The starting design is an 86-residue minibinder that lays two helices along a helical stretch of the flagellar protein FliJ from an unclassified Aquabacter. All structures here are predicted, and every verdict on binding is computed from their interfaces, not measured.

Target sequence: MSDRLAKARRIVAVREQMHKVAEWEQARLVREHADLERTRGELLASYDHDQFGRLFAGSVARRLAQVSRAAQVVAEARSRQEEKVREEALALKRAERLEANAEEAARSEADKKAFQVLVEASATSSSRDRDNASLA

Starting binder: KKDKKDKKDKEDKKDFKELLKLLKDIIKLLIDLAKDDDKDDDKDDDDDDDDDKKKEKEKEKKKVIKDGTKTIPKLKKFIKKFDKKK

Folding the sequences together gives this model.
Amino acid sequence: MSDRLAKARRIVAVREQMHKVAEWEQARLVREHADLERTRGELLASYDHDQFGRLFAGSVARRLAQVSRAAQVVAEARSRQEEKVREEALALKRAERLEANAEEAARSEADKKAFQVLVEASATSSSRDRDNASLA
Amino acid sequence: KKDKKDKKDKEDKKDFKELLKLLKDIIKLLIDLAKDDDKDDDKDDDDDDDDDKKKEKEKEKKKVIKDGTKTIPKLKKFIKKFDKKK
Repeated sequence: MSDRLAKARRIVAVREQMHKVAEWEQARLVREHADLERTRGELLASYDHDQFGRLFAGSVARRLAQVSRAAQVVAEARSRQEEKVREEALALKRAERLEANAEEAARSEADKKAFQVLVEASATSSSRDRDNASLA
Repeated sequence: KKDKKDKKDKEDKKDFKELLKLLKDIIKLLIDLAKDDDKDDDKDDDDDDDDDKKKEKEKEKKKVIKDGTKTIPKLKKFIKKFDKKK
């Protein structure tokens, strides 16, 4: 394998890992957002059930506002992370294109060497045939 | 009940293992990339004297190393989050 092809494959491998990290982070943000929305739903259900007690209503309303703000922050982070995943996917595609070019170059070089070996083997075989005819 | 708590603990453990694997893999790959490129640049480039191609390959290598190196602290930050929970 040519040194150029090996370098290109390492670049692709790094880009593959970076893409996986970005995907993992996106999945984490999706889970975090779902957890916050679940907590918001539970607080709304608690508010409907416990209509008495002015201190309870104030505390639930404050907590609901906190959870709603956190959910919005995470939703915005999730949206930015989706763009990052797309950027990493494009960077991976670019690296794969460089790898494909290096594979093409390596194949062309291998074909050249195989032809040279065939030419040399053909020349050696003719020399042996000439020697055998001489002995006959 | 307890089944729900155990499922969450399992998912956190799975995430921790995945993050450790991603961190190990990217560090190894970056070291290999930086090490091999330093050794091989003097040997390989005699046949490929196109300055534009050489610039693009070197630019992509440097960018990959730079971007990958930035990913390492991010992964360490995520891993610390799980380590704190023990």

The binder's first helix sets Leu19, Leu22, Ile26, Leu29, Leu30 and Leu33 along the target from Trp24 down to Ile11. Its second helix adds Val64, Leu75 and Phe78, while its Glu60 and Asp67 form salt bridges with target Arg15. Mutations always refer to the binder, and this design is the first running best.

The predicted effect of Leu30→Tyr + Asp32→Leu + Asp67→Gly on binding is strongly negative. Leu30 had rested on target Val14, Asp32 had grazed Arg10, and Asp67 had paired with Arg15 and touched Met18. The variant has no reliable placement. Glycine removes a salt-bridging group and tends to destabilize helices, but any of the mutations could be responsible.

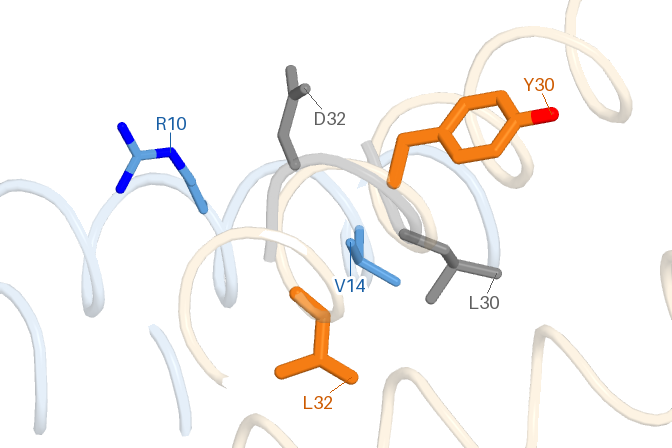
Leu30→Tyr and Asp32→Leu near target Arg10 and Val14, overlaid on the earlier pose, with old side chains gray, new ones orange and target residues blue. The close-ups each come from a single predicted structure, whose polar contacts are dashed; the discussion ignores those that don't recur across predictions.

For the Leu22→Glu + Val64→Met + Phe78→Asp variant, the predicted affinity declines sharply, and no convincing complex forms. The original side chains covered target Lys20 and Val21, Val14 and Arg15, and Trp24 and Glu25, respectively. Putting acids against a valine and a tryptophan is plausibly costly.

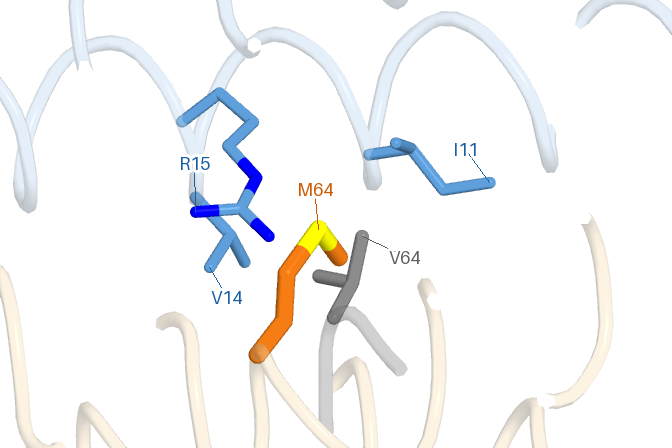
Val64→Met beside target Ile11, Val14 and Arg15.

Next comes Glu60→Lys, whose modelled binding is far weaker than that of the running best. Glu60, on the second helix, had paired with target Arg15 and leaned on Leu98. This reversal alone leaves the docking uncertain, probably because it trades attraction for repulsion near target Arg15 and Arg94.

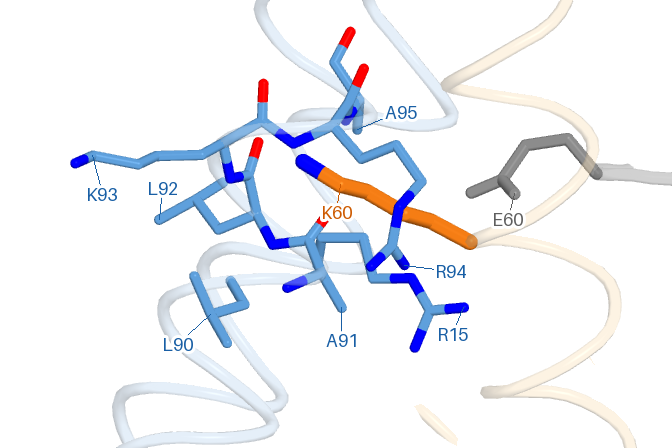
Glu60→Lys overlaid on the earlier pose, near target Arg15 and Arg94.

Introduce Asp15→Glu + Asp44→Arg + Lys63→Trp and you get a steep decline in predicted binding. Asp15 had hydrogen-bonded to target Trp24 and paired with Arg31, Asp44 had no lasting contact from its loop, and Lys63 sat near target Arg15 and Arg94. Removing that like charge sounds helpful, but no dependable pose remains to show what happened.

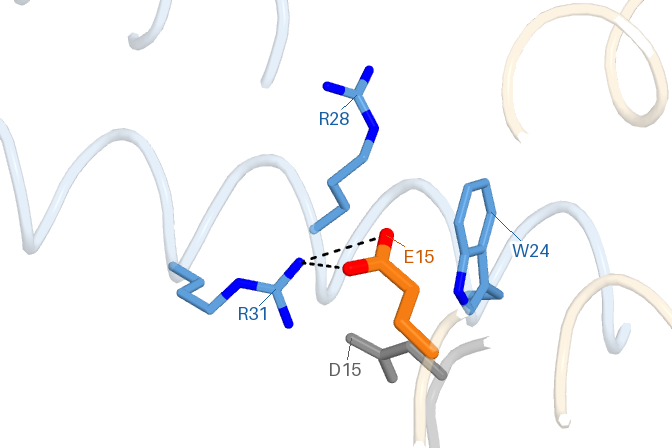
Asp15→Glu with target Trp24, Arg28 and Arg31.

The computed effect of Leu22→His is negative. Histidine keeps leucine's contacts with target Lys20 and Val21 and adds a hydrogen bond to Gln17. Elsewhere, binder Asp49 gains a salt bridge to target Arg4, while binder Thr71 leaves Val21. These contacts don't clearly explain the drop.

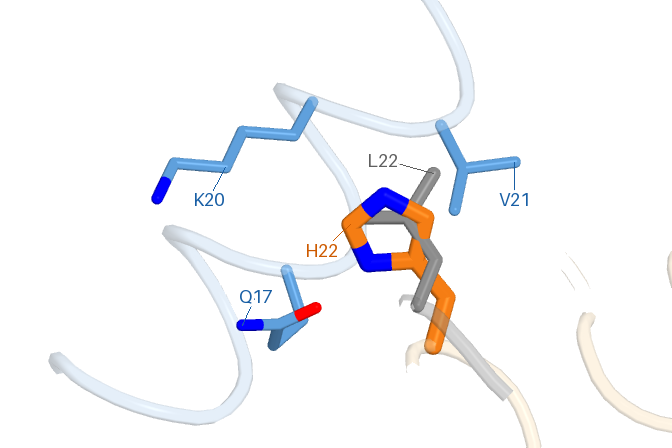
Leu22→His among target Gln17, Lys20 and Val21.

With Glu18→Lys + Val64→Thr + Thr71→Ser, the predicted affinity holds steady. Position 18 only brushes target Trp24 either way, and Ser71 gives up the contact with Val21. Thr64, similar in shape to valine, stays on target Val14 and Arg15, reaches Ile11 and hydrogen-bonds to Arg15. Gains and losses may cancel.

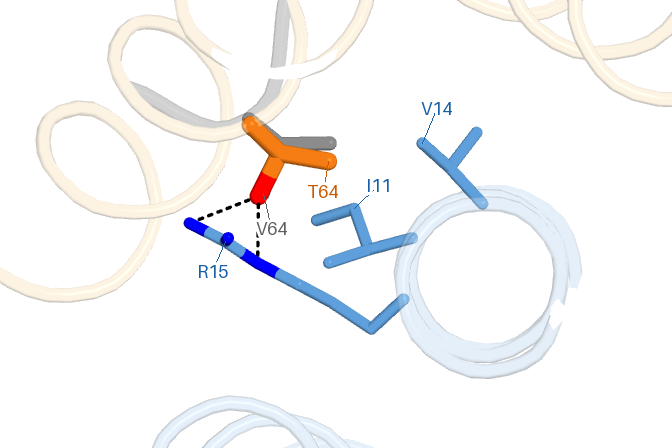
Val64→Thr against target Ile11, Val14 and Arg15.

The Asp15→Phe + Leu19→Phe + Asp37→Trp variant is predicted to bind much more weakly than the running best. Asp15 and Leu19 had both touched target Trp24, and Asp37 had skimmed Lys7. The complex becomes unreliable, perhaps because the rings crowd the interface or because position 15 can no longer pair with target Arg31.

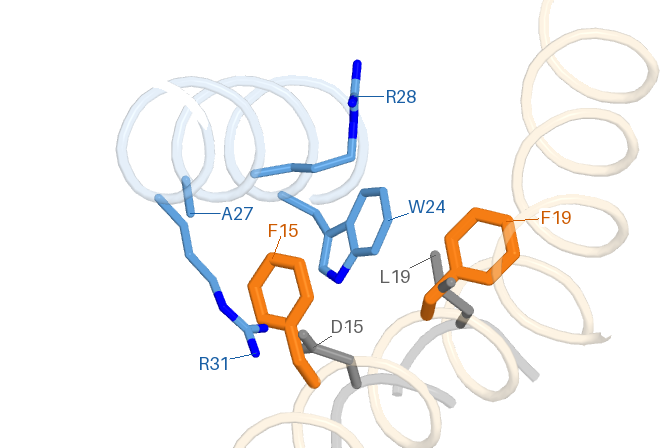
Asp15→Phe and Leu19→Phe around target Trp24, Arg28 and Arg31.

Make Val64→Ile + Phe78→Met and the result is a decline in modelled binding. Ile64 keeps target Val14 but exchanges Arg15 for Ile11. Met78 keeps Trp24 but loses target Glu25, as does binder Lys74. Staying hydrophobic is apparently not enough at one or both positions.

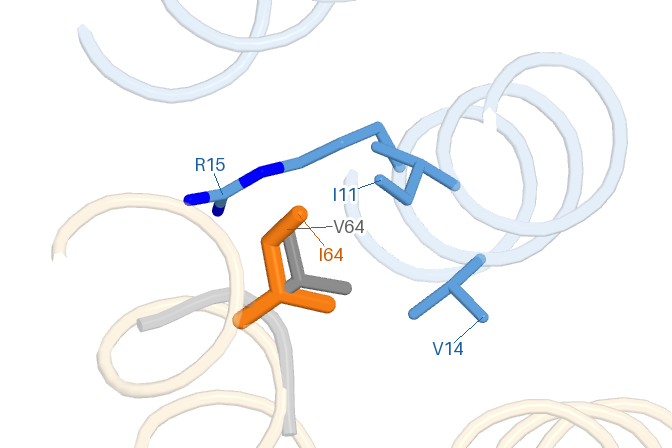
Val64→Ile next to target Ile11, Val14 and Arg15.

The predicted effect of Leu22→Ser + Leu30→Met + Lys57→Asp is neutral. Ser22 trades contact with target Lys20 and Val21 for a hydrogen bond to Gln17, and Met30 stays on Val14. Asp57 turns a like-charge encounter with target Arg4 into a salt bridge, which may offset the lost packing.

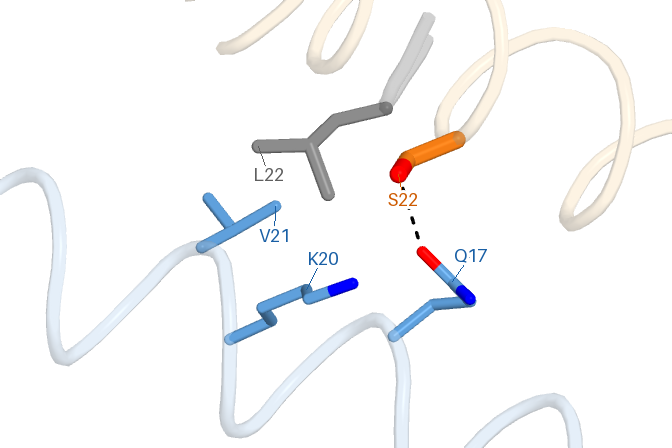
Leu22→Ser with target Gln17, Lys20 and Val21.

For Ile26→Ala + Leu29→Lys + Asp36→Asn, the computed affinity falls steeply, with no trustworthy pose. Ile26 had lain against target Gln17, Leu29 against Ala13 and Val14, and Asp36 had paired with Arg10. The first helix thus loses bulk, nonpolar character and a complementary charge together, and their shares can't be separated.

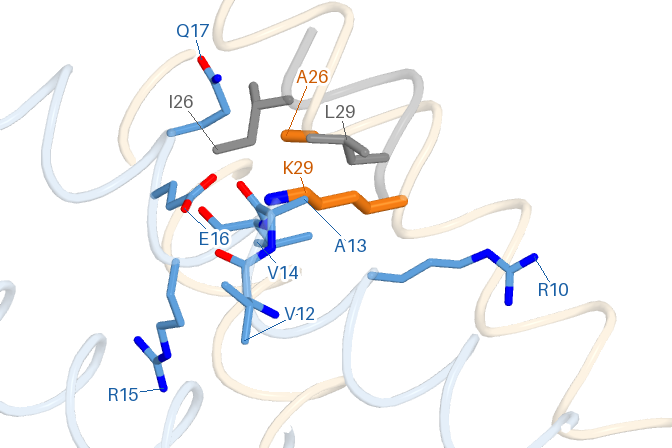
Leu29→Lys and Ile26→Ala overlaid on the earlier pose, along target Arg10, Ala13, Val14 and Gln17.

Then there is Asp32→Gly, whose predicted binding is weaker than that of the running best. The aspartate only grazed target Arg10, and glycine makes no lasting contact. With so little lost directly, a more flexible first helix is a reasonable suspect.

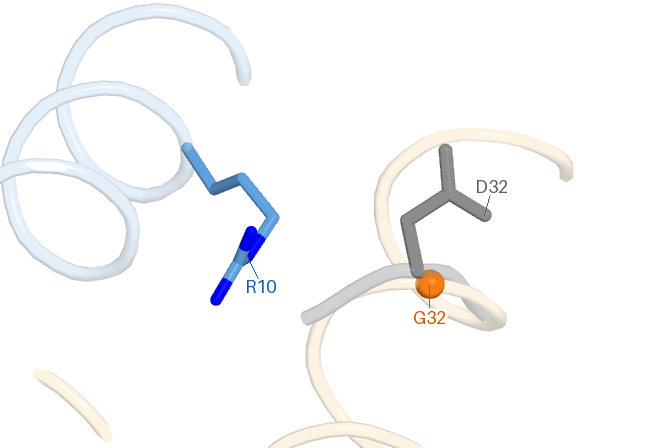
Asp32→Gly near target Arg10.

Introduce Phe78→Ile and predicted binding declines. Isoleucine still touches target Trp24 but no longer Glu25, while binder Thr71 loses target Val21 and binder Lys74 loses its salt bridge. Together with the methionine variant, this suggests that a flat aromatic ring suits this spot better than an aliphatic chain.

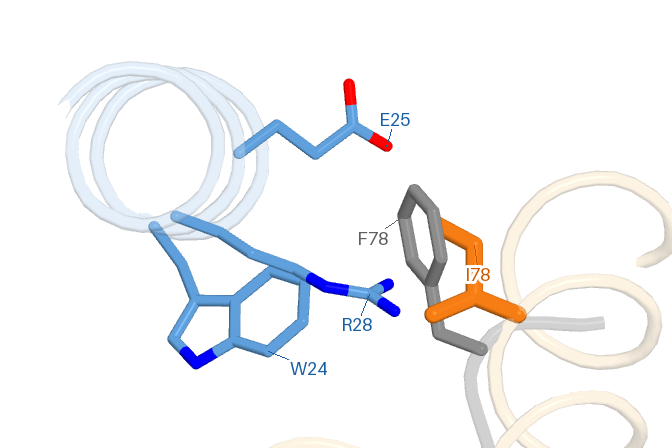
Phe78→Ile by target Trp24, Glu25 and Arg28.

The modelled effect of Glu11→Gln + Asp25→Glu is positive. Gln11 lies against target Arg31, where glutamate had no steady contact, and the longer binder Glu25 stays on target Gln17. Binder Val64 also picks up target Ile11, while binder Asp40 leaves Lys7. Neither mutation can be credited alone, and both carry forward in the new running best.

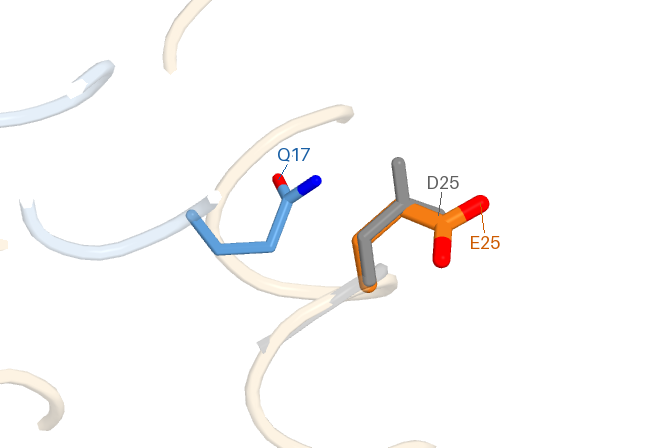
Asp25→Glu against target Gln17.

For the Glu18→Leu + Gly68→Leu variant, the predicted affinity declines. Glu18, which rests on target Trp24 in the running best, becomes a leucine that just skims Gln17. Position 68 goes from grazing target Met18 to touching Ile11. The binder sits differently, possibly because leucine doesn't fit the space glycine occupied.

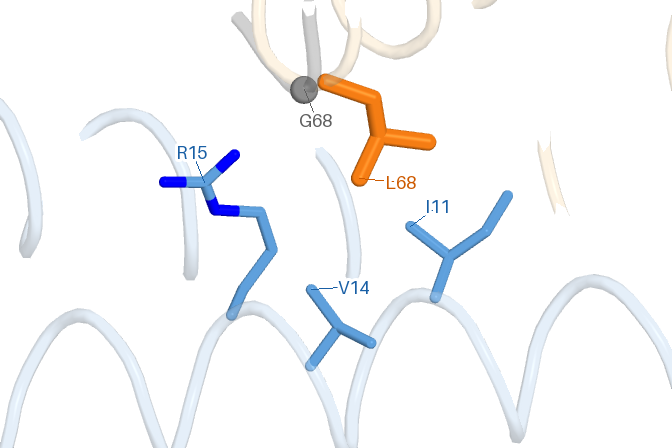
Gly68→Leu near target Ile11, Val14 and Arg15, with the old binder overlaid on the new pose.

Take Leu22→Val + Glu60→Gln + Lys61→Gln, and the computed binding is far weaker than that of the running best. No credible pose survives. Leu22 had covered target Lys20 and Val21, and Lys61 had touched Ile11 near the like-charged Lys7. Losing the Glu60 salt bridge to target Arg15 fits the earlier lysine result, although it isn't isolated here.

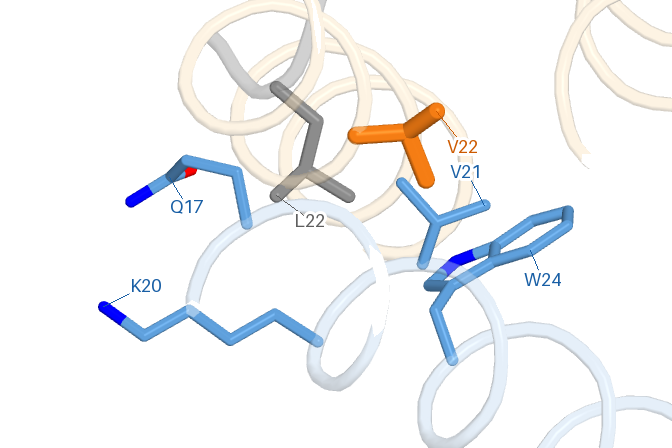
Leu22→Val overlaid on the earlier pose, amid target Gln17, Lys20, Val21 and Trp24.

Put in Leu30→Tyr + Lys61→Leu + Phe78→Leu and you get a large decline in predicted binding. The binder shifts to another pose, with Tyr30 on target Ile11 instead of Val14. Position 61 loses target Ile11, and position 78 loses Trp24 and Glu25. Both variants containing Tyr30 fare poorly, hinting that it is too bulky, though each has other mutations.

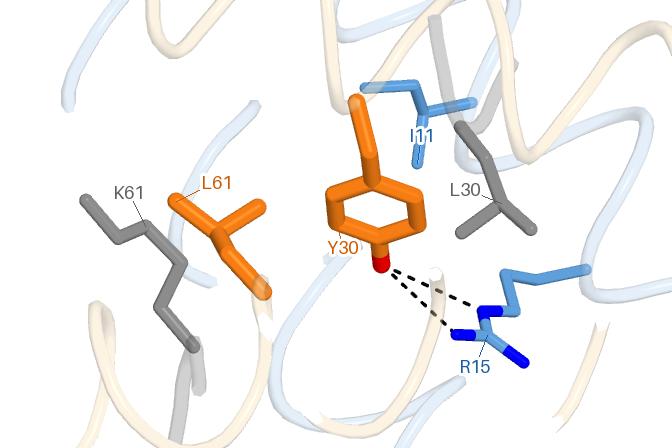
Leu30→Tyr and Lys61→Leu near target Ile11 and Arg15, with the old binder overlaid on the new pose.

The expected effect of Lys54→Asp on binding is neutral. The lysine had no steady contact, whereas aspartate forms a salt bridge with target Arg4. An ion pair at the interface's edge may gain little over staying hydrated. The mutation is not kept.

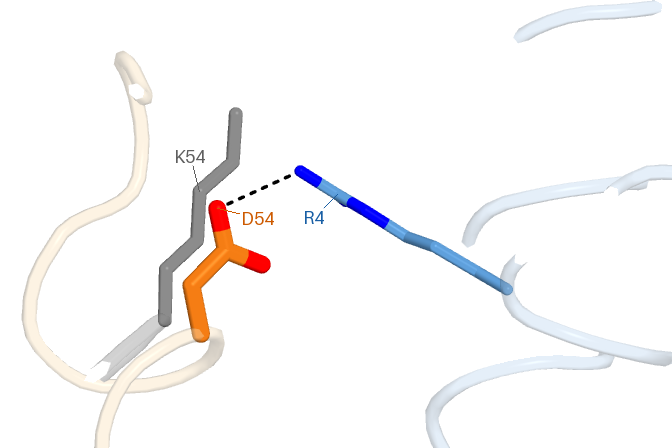
Lys54→Asp beside target Arg4.

For the Lys57→Val variant, the predicted affinity improves. Lysine had placed a positive charge near target Arg4, while valine lightly touches Arg4, Lys7, Ala8, Ile11 and Leu98. Binder Lys53 now meets target Arg4, Glu56 meets Leu98 and Glu58 pairs with Lys7, although Val64 leaves Ile11. A small, uncharged side chain probably lets this end of the helix settle in. Aspartate also removed the repulsion without a net gain, but its companion mutations cloud the comparison. Val57 joins the running best.

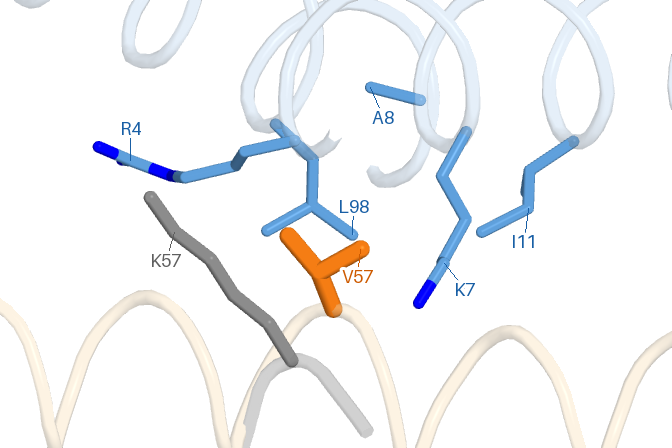
Lys57→Val among target Arg4, Lys7, Ala8, Ile11 and Leu98.

The Leu19→Ala + Ile26→Leu + Ile31→Lys variant is predicted to bind more strongly than the running best. Ala19 still touches target Trp24, Leu26 still touches Gln17, and position 31 stays off the interface. Binder Leu22 gains target Trp24 and a backbone hydrogen bond to Gln17. Binder Asp15 moves from Trp24 to Arg28, and Lys74 loses its salt bridge. The smaller alanine may let the helix reseat, but the gain belongs to the set, and all three are kept.

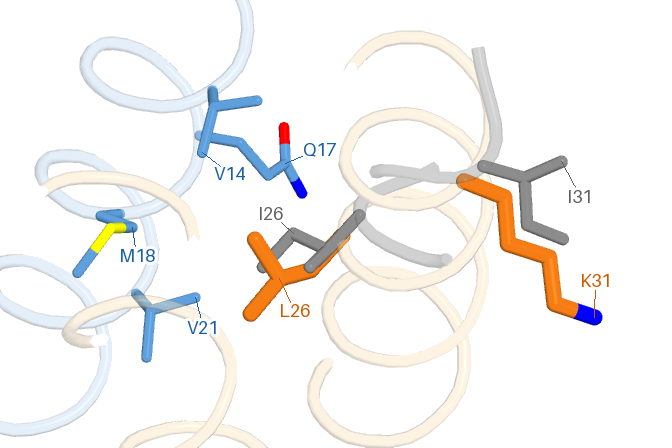
Ile26→Leu and Ile31→Lys with target Val14, Gln17, Met18 and Val21.

That variant is the best overall, with a confidently modelled interface and far better predicted binding than the start. It carries Glu11→Gln + Leu19→Ala + Asp25→Glu + Ile26→Leu + Ile31→Lys + Lys57→Val.

Final binder: KKDKKDKKDKQDKKDFKEALKLLKELIKLLKDLAKDDDKDDDKDDDDDDDDDKKKEVEKEKKKVIKDGTKTIPKLKKFIKKFDKKK

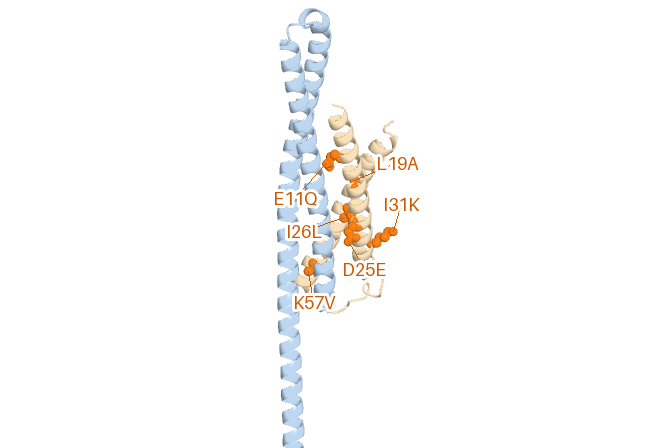
The final complex, with the target pale blue, the binder pale orange and side chains that differ from the start as orange spheres.

For this target, the predictions favor a nonpolar stripe bordered by acids. Binder leucines 22, 26, 29, 30 and 33, with Val64 and Leu75, cover the target from Ile11 through Val14, Gln17 and Val21 to Trp24. An aromatic Phe78 is preferred against Trp24, and a small alanine is accommodated at 19. Among the binder's acids, Glu60, facing target Arg15 and Arg94, has the clearest support. Its Asp67, Asp36 and Asp15 pair with target Arg15, Arg10 and Arg31, though none is tested alone.

The predictions also favor valine over lysine at binder position 57, near target Arg4. They argue against a positive charge at 60, glycine at 32, histidine at 22 and isoleucine at 78, and more tentatively against charges or bulky new rings within the stripe. An extra hydrogen bond or peripheral salt bridge does not by itself ensure better predicted binding.